# Nanobody swaps against a PH domain-containing protein

A proline in a short target helix sits at the centre of this site, with all three CDR loops of the starting nanobody gathered around it. The target is a PH domain-containing protein from Pseudonocardiaceae, and the sequence shown may be just one of its domains. All structures and binding effects here are computed, not measured.

Target: MAALQNVRGVLVGSMKEVNLLPGYLRPEEQVLALTAAQGEGQGVLACTNRRLLFLFVGVVRRQFLEVDWNRTKHIFYSQSTKTFSVYTTKFSKRAVPAFTVRVNNLNDANAIAHAAQSAAAAPRLDVV

Starting nanobody: EVQVVESGGGLVQPGGSLRLSCAASGFPDISSQPAMGWYRQAPGNQHERVAIIFRGGDTLYPDSVKGRFTISRDNAKNTGYLQMNSLKSEDTAVYYCATYRMLPTHRIKKYWGQGTQVTVSS

Structure prediction before any mutation:
């Protein structure tokens, strides 16, 4: 179990997004895991009981990306590019992810994958 | 265990006002958590968020209540509030306070109370 201080330290560059995240959640939604991730800027990748989402809040712009578990076909993490991708179409060489974000740490990517398996019971995650 | 208790509901005429309170127990300081919000549910409907206040003090309201409802916190009393003015019959619902707690395991947990009934009727 990580100490609260360690959690805050890991997320310090993304704490603005952590504090704003409840405004993007549905009434029934719980955040089961979250980690720092890079989209258009540094934000948070969160696994909830309903979906995978990414939030970045910059000075000028915001980025909010999300895919519900019921539309998720699979999740893929590439260790070579350090990218976490979610797909809403069946896998194929032509498939384009619904979104991709960078997660630099494999342990963080695994924490999201583990939470997705626990919460959704349906989506498959492939880690290469 | 964290508990959340709403109070201050009641019967009021259209155009009237009520102030709802949200008392949290089982953690020391609601102002240190990411956010606090008020939700409502009328029979047969899904929950609707009517106000949220973030740790930094910013607030959001849906258009249906904007200008009529005001969310606030009193850190000294560890209590949140929803001031509801210019009430309409469509505001009739059970109102729930939700608090969010950042857990050490990289989770945000949401806590609801039992709710307080607000009825707007002549």
């Amino acid at each position: 179990m990580a100490a609260l201080q360690n959690v805050r330290g890991v997320l310090v560059g993304s704490m603005k997004e952590v504090n704003l995240l409840p405004g993007y959640l549905r009434p029934e939604e719980q955040v089961l895991a979250l980690t720092a991730a890079q989209g258009e800027g540094q934000g948070v990748l969160a696994c909830t009981n309903r979906r995978l989402l990414f939030l970045f809040v910059g000075v000028v712009r915001r980025q909010f990306l999300e895919v519900d578990w019921n539309r998720t076909k699979h999740i893929f993490y590439s260790q070579s590019t350090k990218t976490f991708s979610v797909y809403t179409t069946k896998f194929s060489k032509r498939a384009v992810p619904a979104f991709t974000v960078r997660v630099n740490n494999l342990n963080d990517a695994n924490a999201i994958a583990h939470a997705a398996q626990s919460a959704a019971a349906a989506p498959r995650l492939d880690v290469v | 265990e964290v508990q959340v208790v709403e109070s201050g509901g009641g019967l009021v005429q259209p155009g009237g006002s009520l102030r709802l309170s949200c008392a949290a127990s089982g953690f020391p300081d609601i102002s240190s958590q990411p956010a606090m919000g008020w939700y409502r549910q009328a029979p047969g409907n899904q929950h609707e968020r009517v106000a949220i206040i973030f740790r930094g003090g910013d607030t959001l309201y849906p258009d249906s209540v904007k200008g009529r409802f005001t969310i606030s916190r009193d850190n000294a009393k560890n209590t949140g509030y929803l001031q509801m003015n210019s009430l309409k019959s469509e505001d009739t619902a059970v109102y729930y306070c939700a608090t969010y707690r950042m857990l050490p395991t990289h989770r945000i947990k949401k806590y609801w109370g039992q709710g307080t009934q607000v009825t707007v009727s002549s």

Numbering runs sequentially along each chain, without an antibody scheme, making that proline target Pro22. Each round makes a swap in the working design, the best variant so far, and is compared with it.

## CDR2 and the base of CDR3

Round 1: What does F54I do in the binder's CDR2?

Result: It ranks far worse, and Phe54 stays. The phenylalanine ring lies against target Leu20 and Gly23, whereas the isoleucine variant cannot be placed reliably on the target. Glycine leaves the helix backbone exposed, and a flat ring probably covers that surface better than a branched chain.

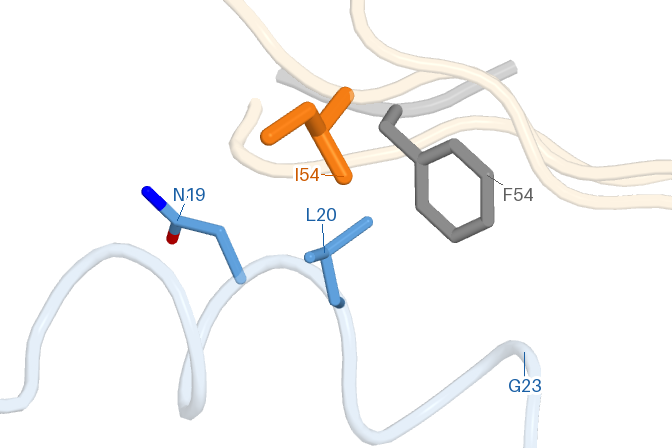
F54I near target Asn19, Leu20 and Gly23, with the old side chain gray, the new one orange and target residues blue. Throughout, dashed lines are the polar contacts of just the one model drawn; the description keeps to bonds found in a majority of the models.

Round 2: How does K110V fare near the end of CDR3?

Result: It comes out far ahead in the prediction and enters the working design. Lys110 hydrogen-bonds to the backbone of target Pro27; Val110 instead makes a backbone hydrogen bond with target Gln30. Binder Arg55 also gains a hydrogen bond to target Asn19. Valine favors an extended backbone, which may help this stretch of CDR3 lie along the target strand beginning at Val31.

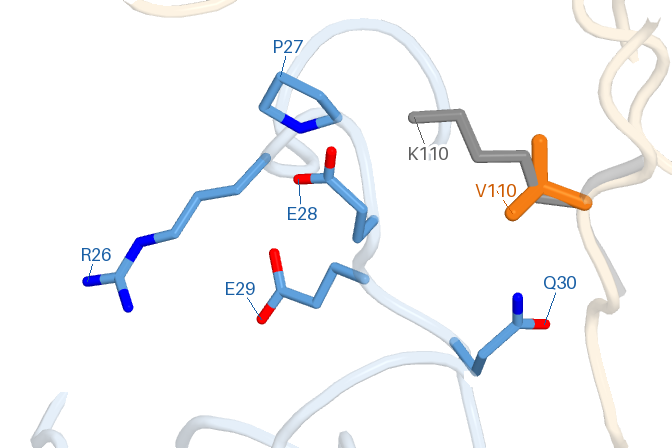
K110V beside the target segment from Arg26 to Gln30.

## CDR1 and CDR2 at the central helix

Round 3: What follows from P34L in CDR1?

Result: The swap is predicted to improve binding and is carried forward. Binder Pro34 touches target Asn19 and Pro22, while leucine keeps Pro22 and trades Asn19 for Val18. Binder Tyr100 now also meets target Leu25, and binder Val110 rests against target Gln30. The gain plausibly comes from a longer nonpolar side chain reaching a nonpolar partner.

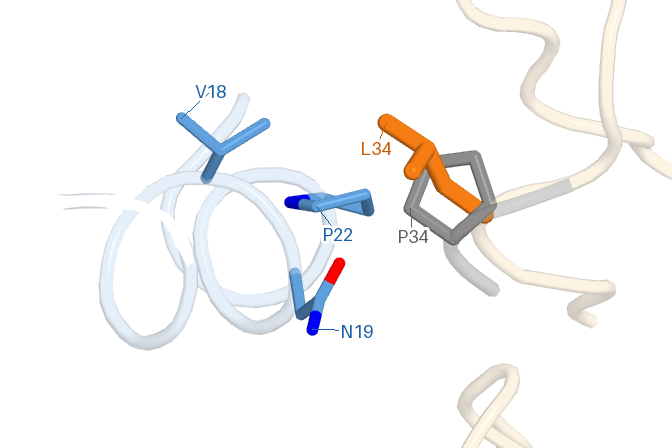
P34L with target Val18, Asn19 and Pro22.

Round 4: How does F54Y, which adds a hydroxyl to the CDR2 ring, compare?

Result: It ranks about the same, so Phe54 remains. Both rings cover target Leu20 and Gly23, though binder Trp112 loses a contact with target Glu28. Set beside the isoleucine variant, this suggests that the aromatic ring is what counts here.

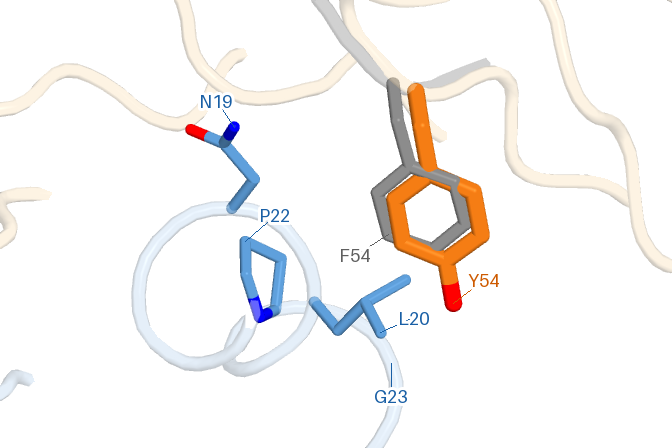
F54Y among target Asn19, Leu20, Pro22 and Gly23.

## CDR3 and CDR1 on the nonpolar face

Round 5: What is the effect of H106P in CDR3?

Result: The variant is a better predicted binder and becomes the working design. His106 contacts target Val7, Val10 and Leu34, and shares a backbone hydrogen bond with that leucine. Proline keeps those neighbors and adds target Leu11, although the hydrogen bond is absent from this model. Binder Ile108 also loses contact with target Leu21 and Leu34, as does binder Trp112 with target Glu28. A compact, nonpolar ring may suit this greasy patch well enough to outweigh the losses.

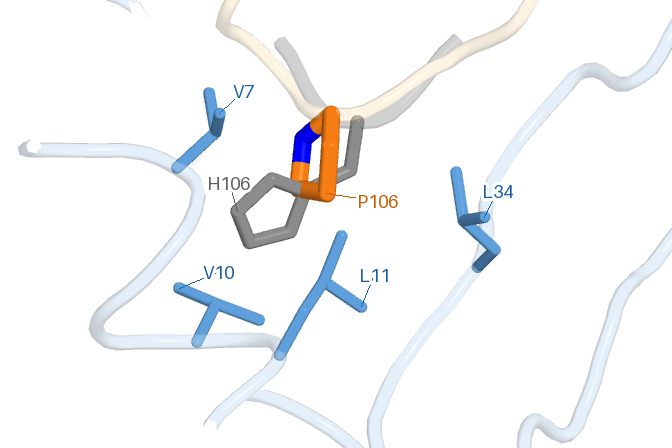
H106P with target Val7, Val10, Leu11 and Leu34.

Round 6: What happens with L34Y in the binder's CDR1?

Result: It is predicted to impair binding severely, and the leucine is retained. Binder Leu34 touches target Val18 and Pro22; tyrosine still meets Val18 and hydrogen-bonds to its backbone, but gives up Pro22. The nanobody shifts on the target, separating binder Tyr100 from target Leu25 and undoing the packing of binder Val110 against target Gln30. The ring is probably too bulky for this space, at a cost the new hydrogen bond does not repay.

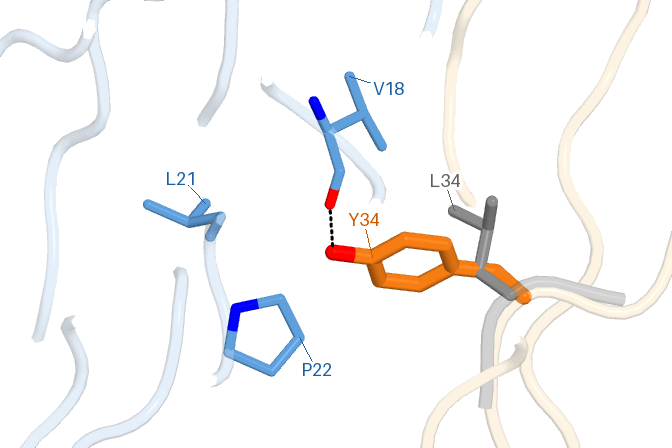
L34Y near target Val18, Leu21 and Pro22, with the old binder laid onto the new pose.

Round 7: Where does L103V, in the middle of CDR3, place?

Result: It comes out behind in the prediction, so Leu103 stays. Either side chain only grazes target Val7, and binder Ile108 even regains target Leu21. The contacts do not explain the drop.

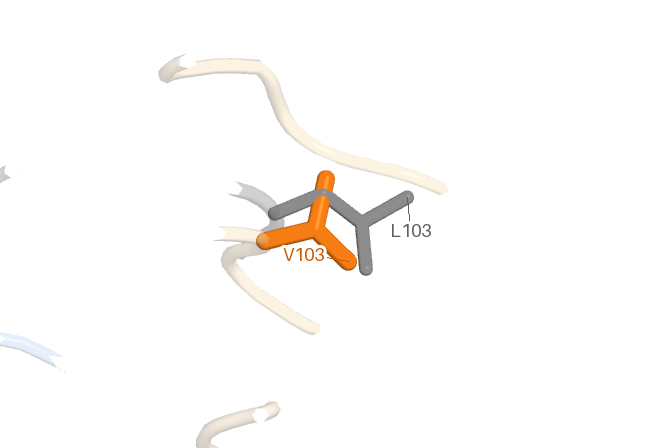
L103V, with no target residue close enough to be drawn.

Round 8: What about M102L, next door in CDR3?

Result: The swap is predicted to be harmless but brings no gain, and Met102 is kept. Methionine lies against target Leu4, Leu11 and Val18; leucine keeps Leu11 and Val18 and exchanges Leu4 for Val7 and Met15. Binder Arg55 gains a hydrogen bond to target Asn19, and binder Ile108 a contact with target Leu21. This broad nonpolar surface seems to accept either shape.

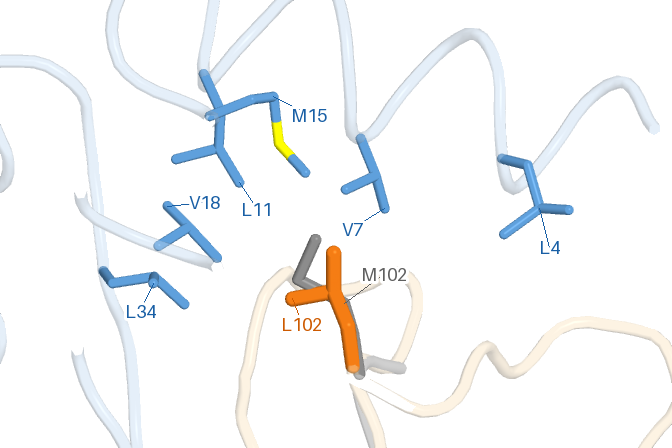
M102L among target Leu4, Val7, Leu11, Met15, Val18 and Leu34.

## The aromatic rings around the central helix

Round 9: How does F54Y in CDR2 behave now that the binder carries Pro106?

Result: It comes out level in the prediction and is not adopted. Tyrosine takes over phenylalanine's contacts with target Leu20 and Gly23, while binder Ile108 picks up target Leu21. The hydroxyl appears to matter little in either background.

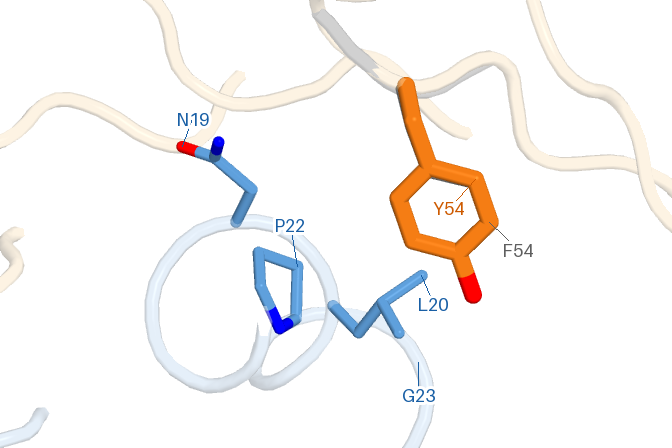
F54Y beside target Asn19, Leu20, Pro22 and Gly23.

Round 10: What does removing a hydroxyl in CDR3 with Y100F do?

Result: The ranking hardly moves, and Tyr100 remains. Either ring sits against target Pro22 and Leu25, suggesting that the ring does the work without needing the hydroxyl. Binder Pro104 gains a contact with target Ala3, and binder Pro106 a backbone hydrogen bond with target Leu34, to no evident benefit.

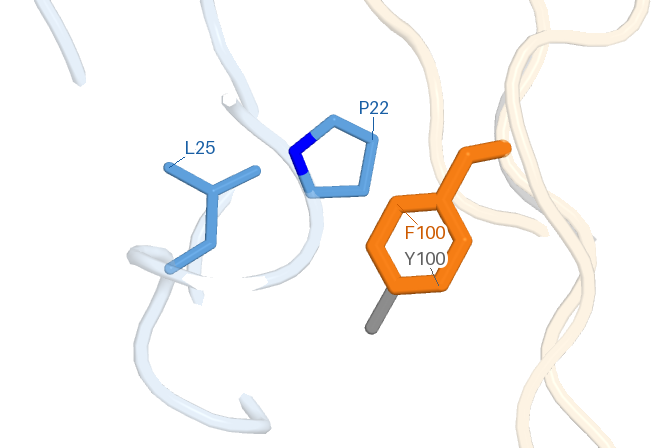
Y100F with target Pro22 and Leu25.

## The loops near the target's N-terminus

Round 11: How does P104K fare in the middle of CDR3?

Result: Predicted binding is essentially unchanged, so Pro104 stays. Proline and lysine both just brush target Val7, and binder Pro106 loses its contact with target Leu11. Position 104 is probably exposed enough to accommodate a charge.

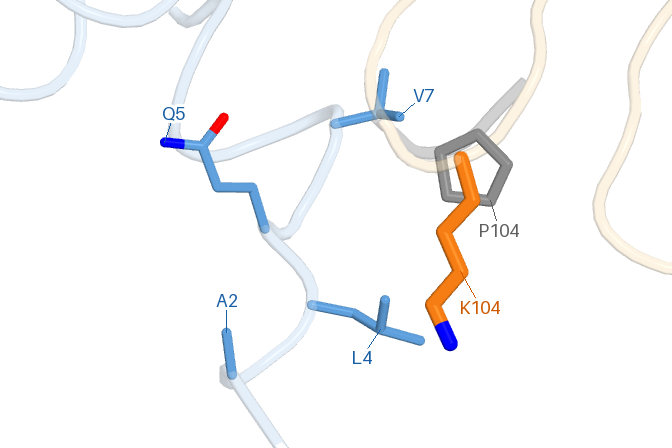
P104K near target Ala2, Leu4, Gln5 and Val7.

Round 12: What comes of S32R in CDR1?

Result: The variant is an equally good predicted binder, and Ser32 is left in place. Serine scarcely reaches target Leu4, whereas the longer arginine rests against it. The backbone hydrogen bond between binder Pro106 and target Leu34 also appears. Extra contact at the rim may be worth little when it comes from such a flexible side chain.

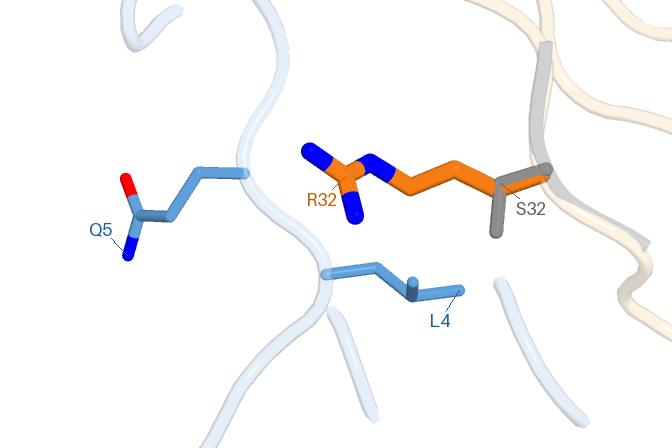
S32R beside target Leu4 and Gln5.

Round 13: How does P104S, a small polar replacement in CDR3, compare?

Result: It ranks alongside the working design, which keeps Pro104. Proline skims target Val7, and serine lightly touches both Ala3 and Val7. Together with the lysine variant, this suggests that the loop does not depend on proline's rigidity here.

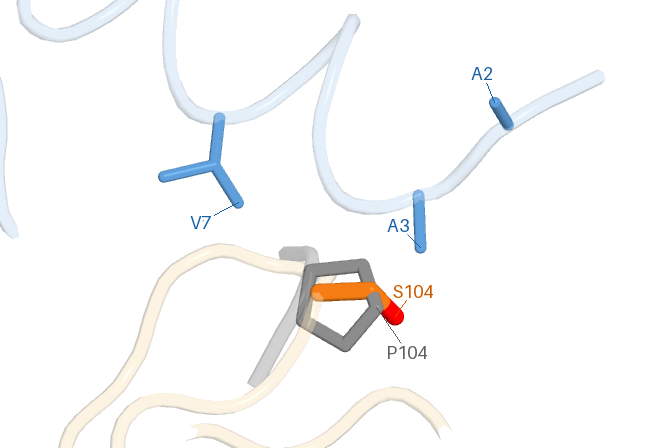
P104S near target Ala2, Ala3 and Val7.

Round 14: What does I30L change in CDR1?

Result: The swap is predicted to be neutral and is not carried forward. Ile30 has no consistent contact with the target, and leucine only grazes target Ala3. Moving the side chain's branch point presumably matters little so far out on the edge.

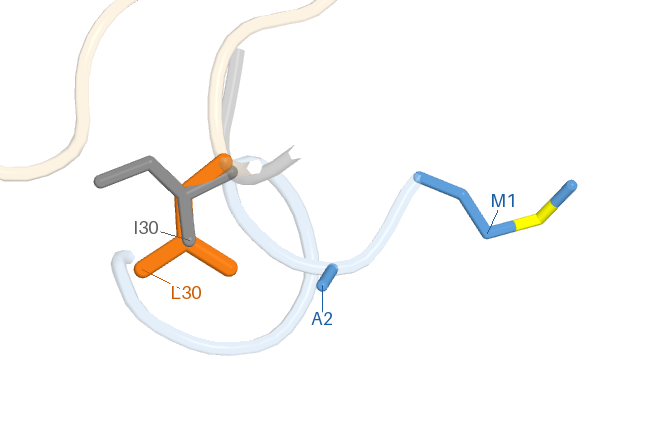
I30L near target Met1 and Ala2.

## The base of CDR3 and the target loop

Round 15: What is the effect of V110L near the end of CDR3?

Result: The variant is a poorer predicted binder, so Val110 stays. Both residues make the backbone hydrogen bond with target Gln30, but leucine leans on target Glu28 where valine leans on Gln30. Binder Trp112 also gains a contact with Glu28. Since lysine and leucine both trail valine, this position seems to prefer a short side chain that branches close to the backbone.

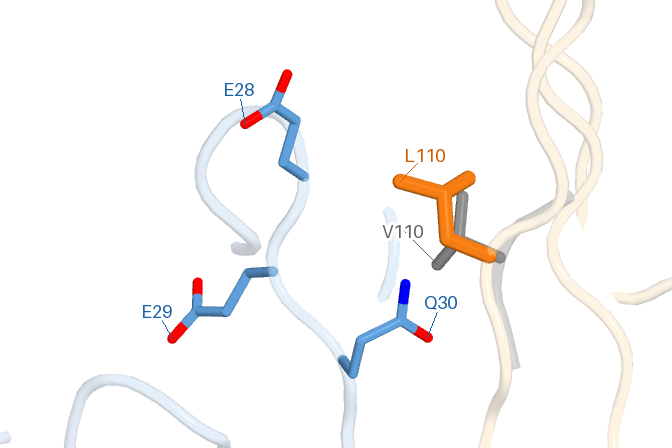
V110L with target Glu28, Glu29 and Gln30.

## The whole interface

The best design of the series carries P34L, H106P and K110V. It ranks far better than the start, and its interface is predicted with confidence.

Final nanobody: EVQVVESGGGLVQPGGSLRLSCAASGFPDISSQLAMGWYRQAPGNQHERVAIIFRGGDTLYPDSVKGRFTISRDNAKNTGYLQMNSLKSEDTAVYYCATYRMLPTPRIKVYWGQGTQVTVSS

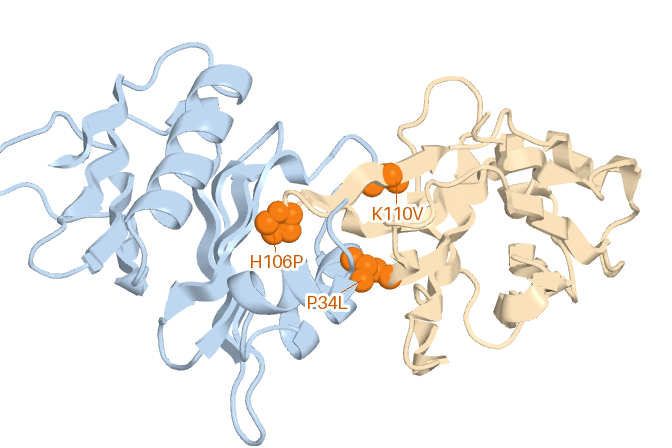
The final complex, with the target pale blue, the binder pale orange and the side chains changed by P34L, H106P and K110V as orange spheres.

What does this target want from a binder?

The predictions favor nonpolar cover for the target helix from Val18 to Gly23. That means a medium-sized aliphatic residue such as leucine at binder position 34, and aromatic rings at 54 and 100, where phenylalanine and tyrosine do equally well. On the neighboring patch around target Leu11, they favor methionine or leucine at binder position 102 and proline over histidine at 106.

At binder position 110 they favor valine, which meets target Gln30 while the backbone of binder Ile108 pairs with target Val31. The binder's framework also takes part, with Tyr39, His47 and Trp112 around target Pro27 and Arg49 bonded to the backbone of target Gly23, though no swap tests these residues.

Binder positions 30, 32 and 104 tolerate the replacements tried. The predictions argue most strongly against isoleucine at 54 and tyrosine at 34, along with lysine at 110. They also disfavor leucine at 110 and valine at 103, even though position 103 hardly meets the target.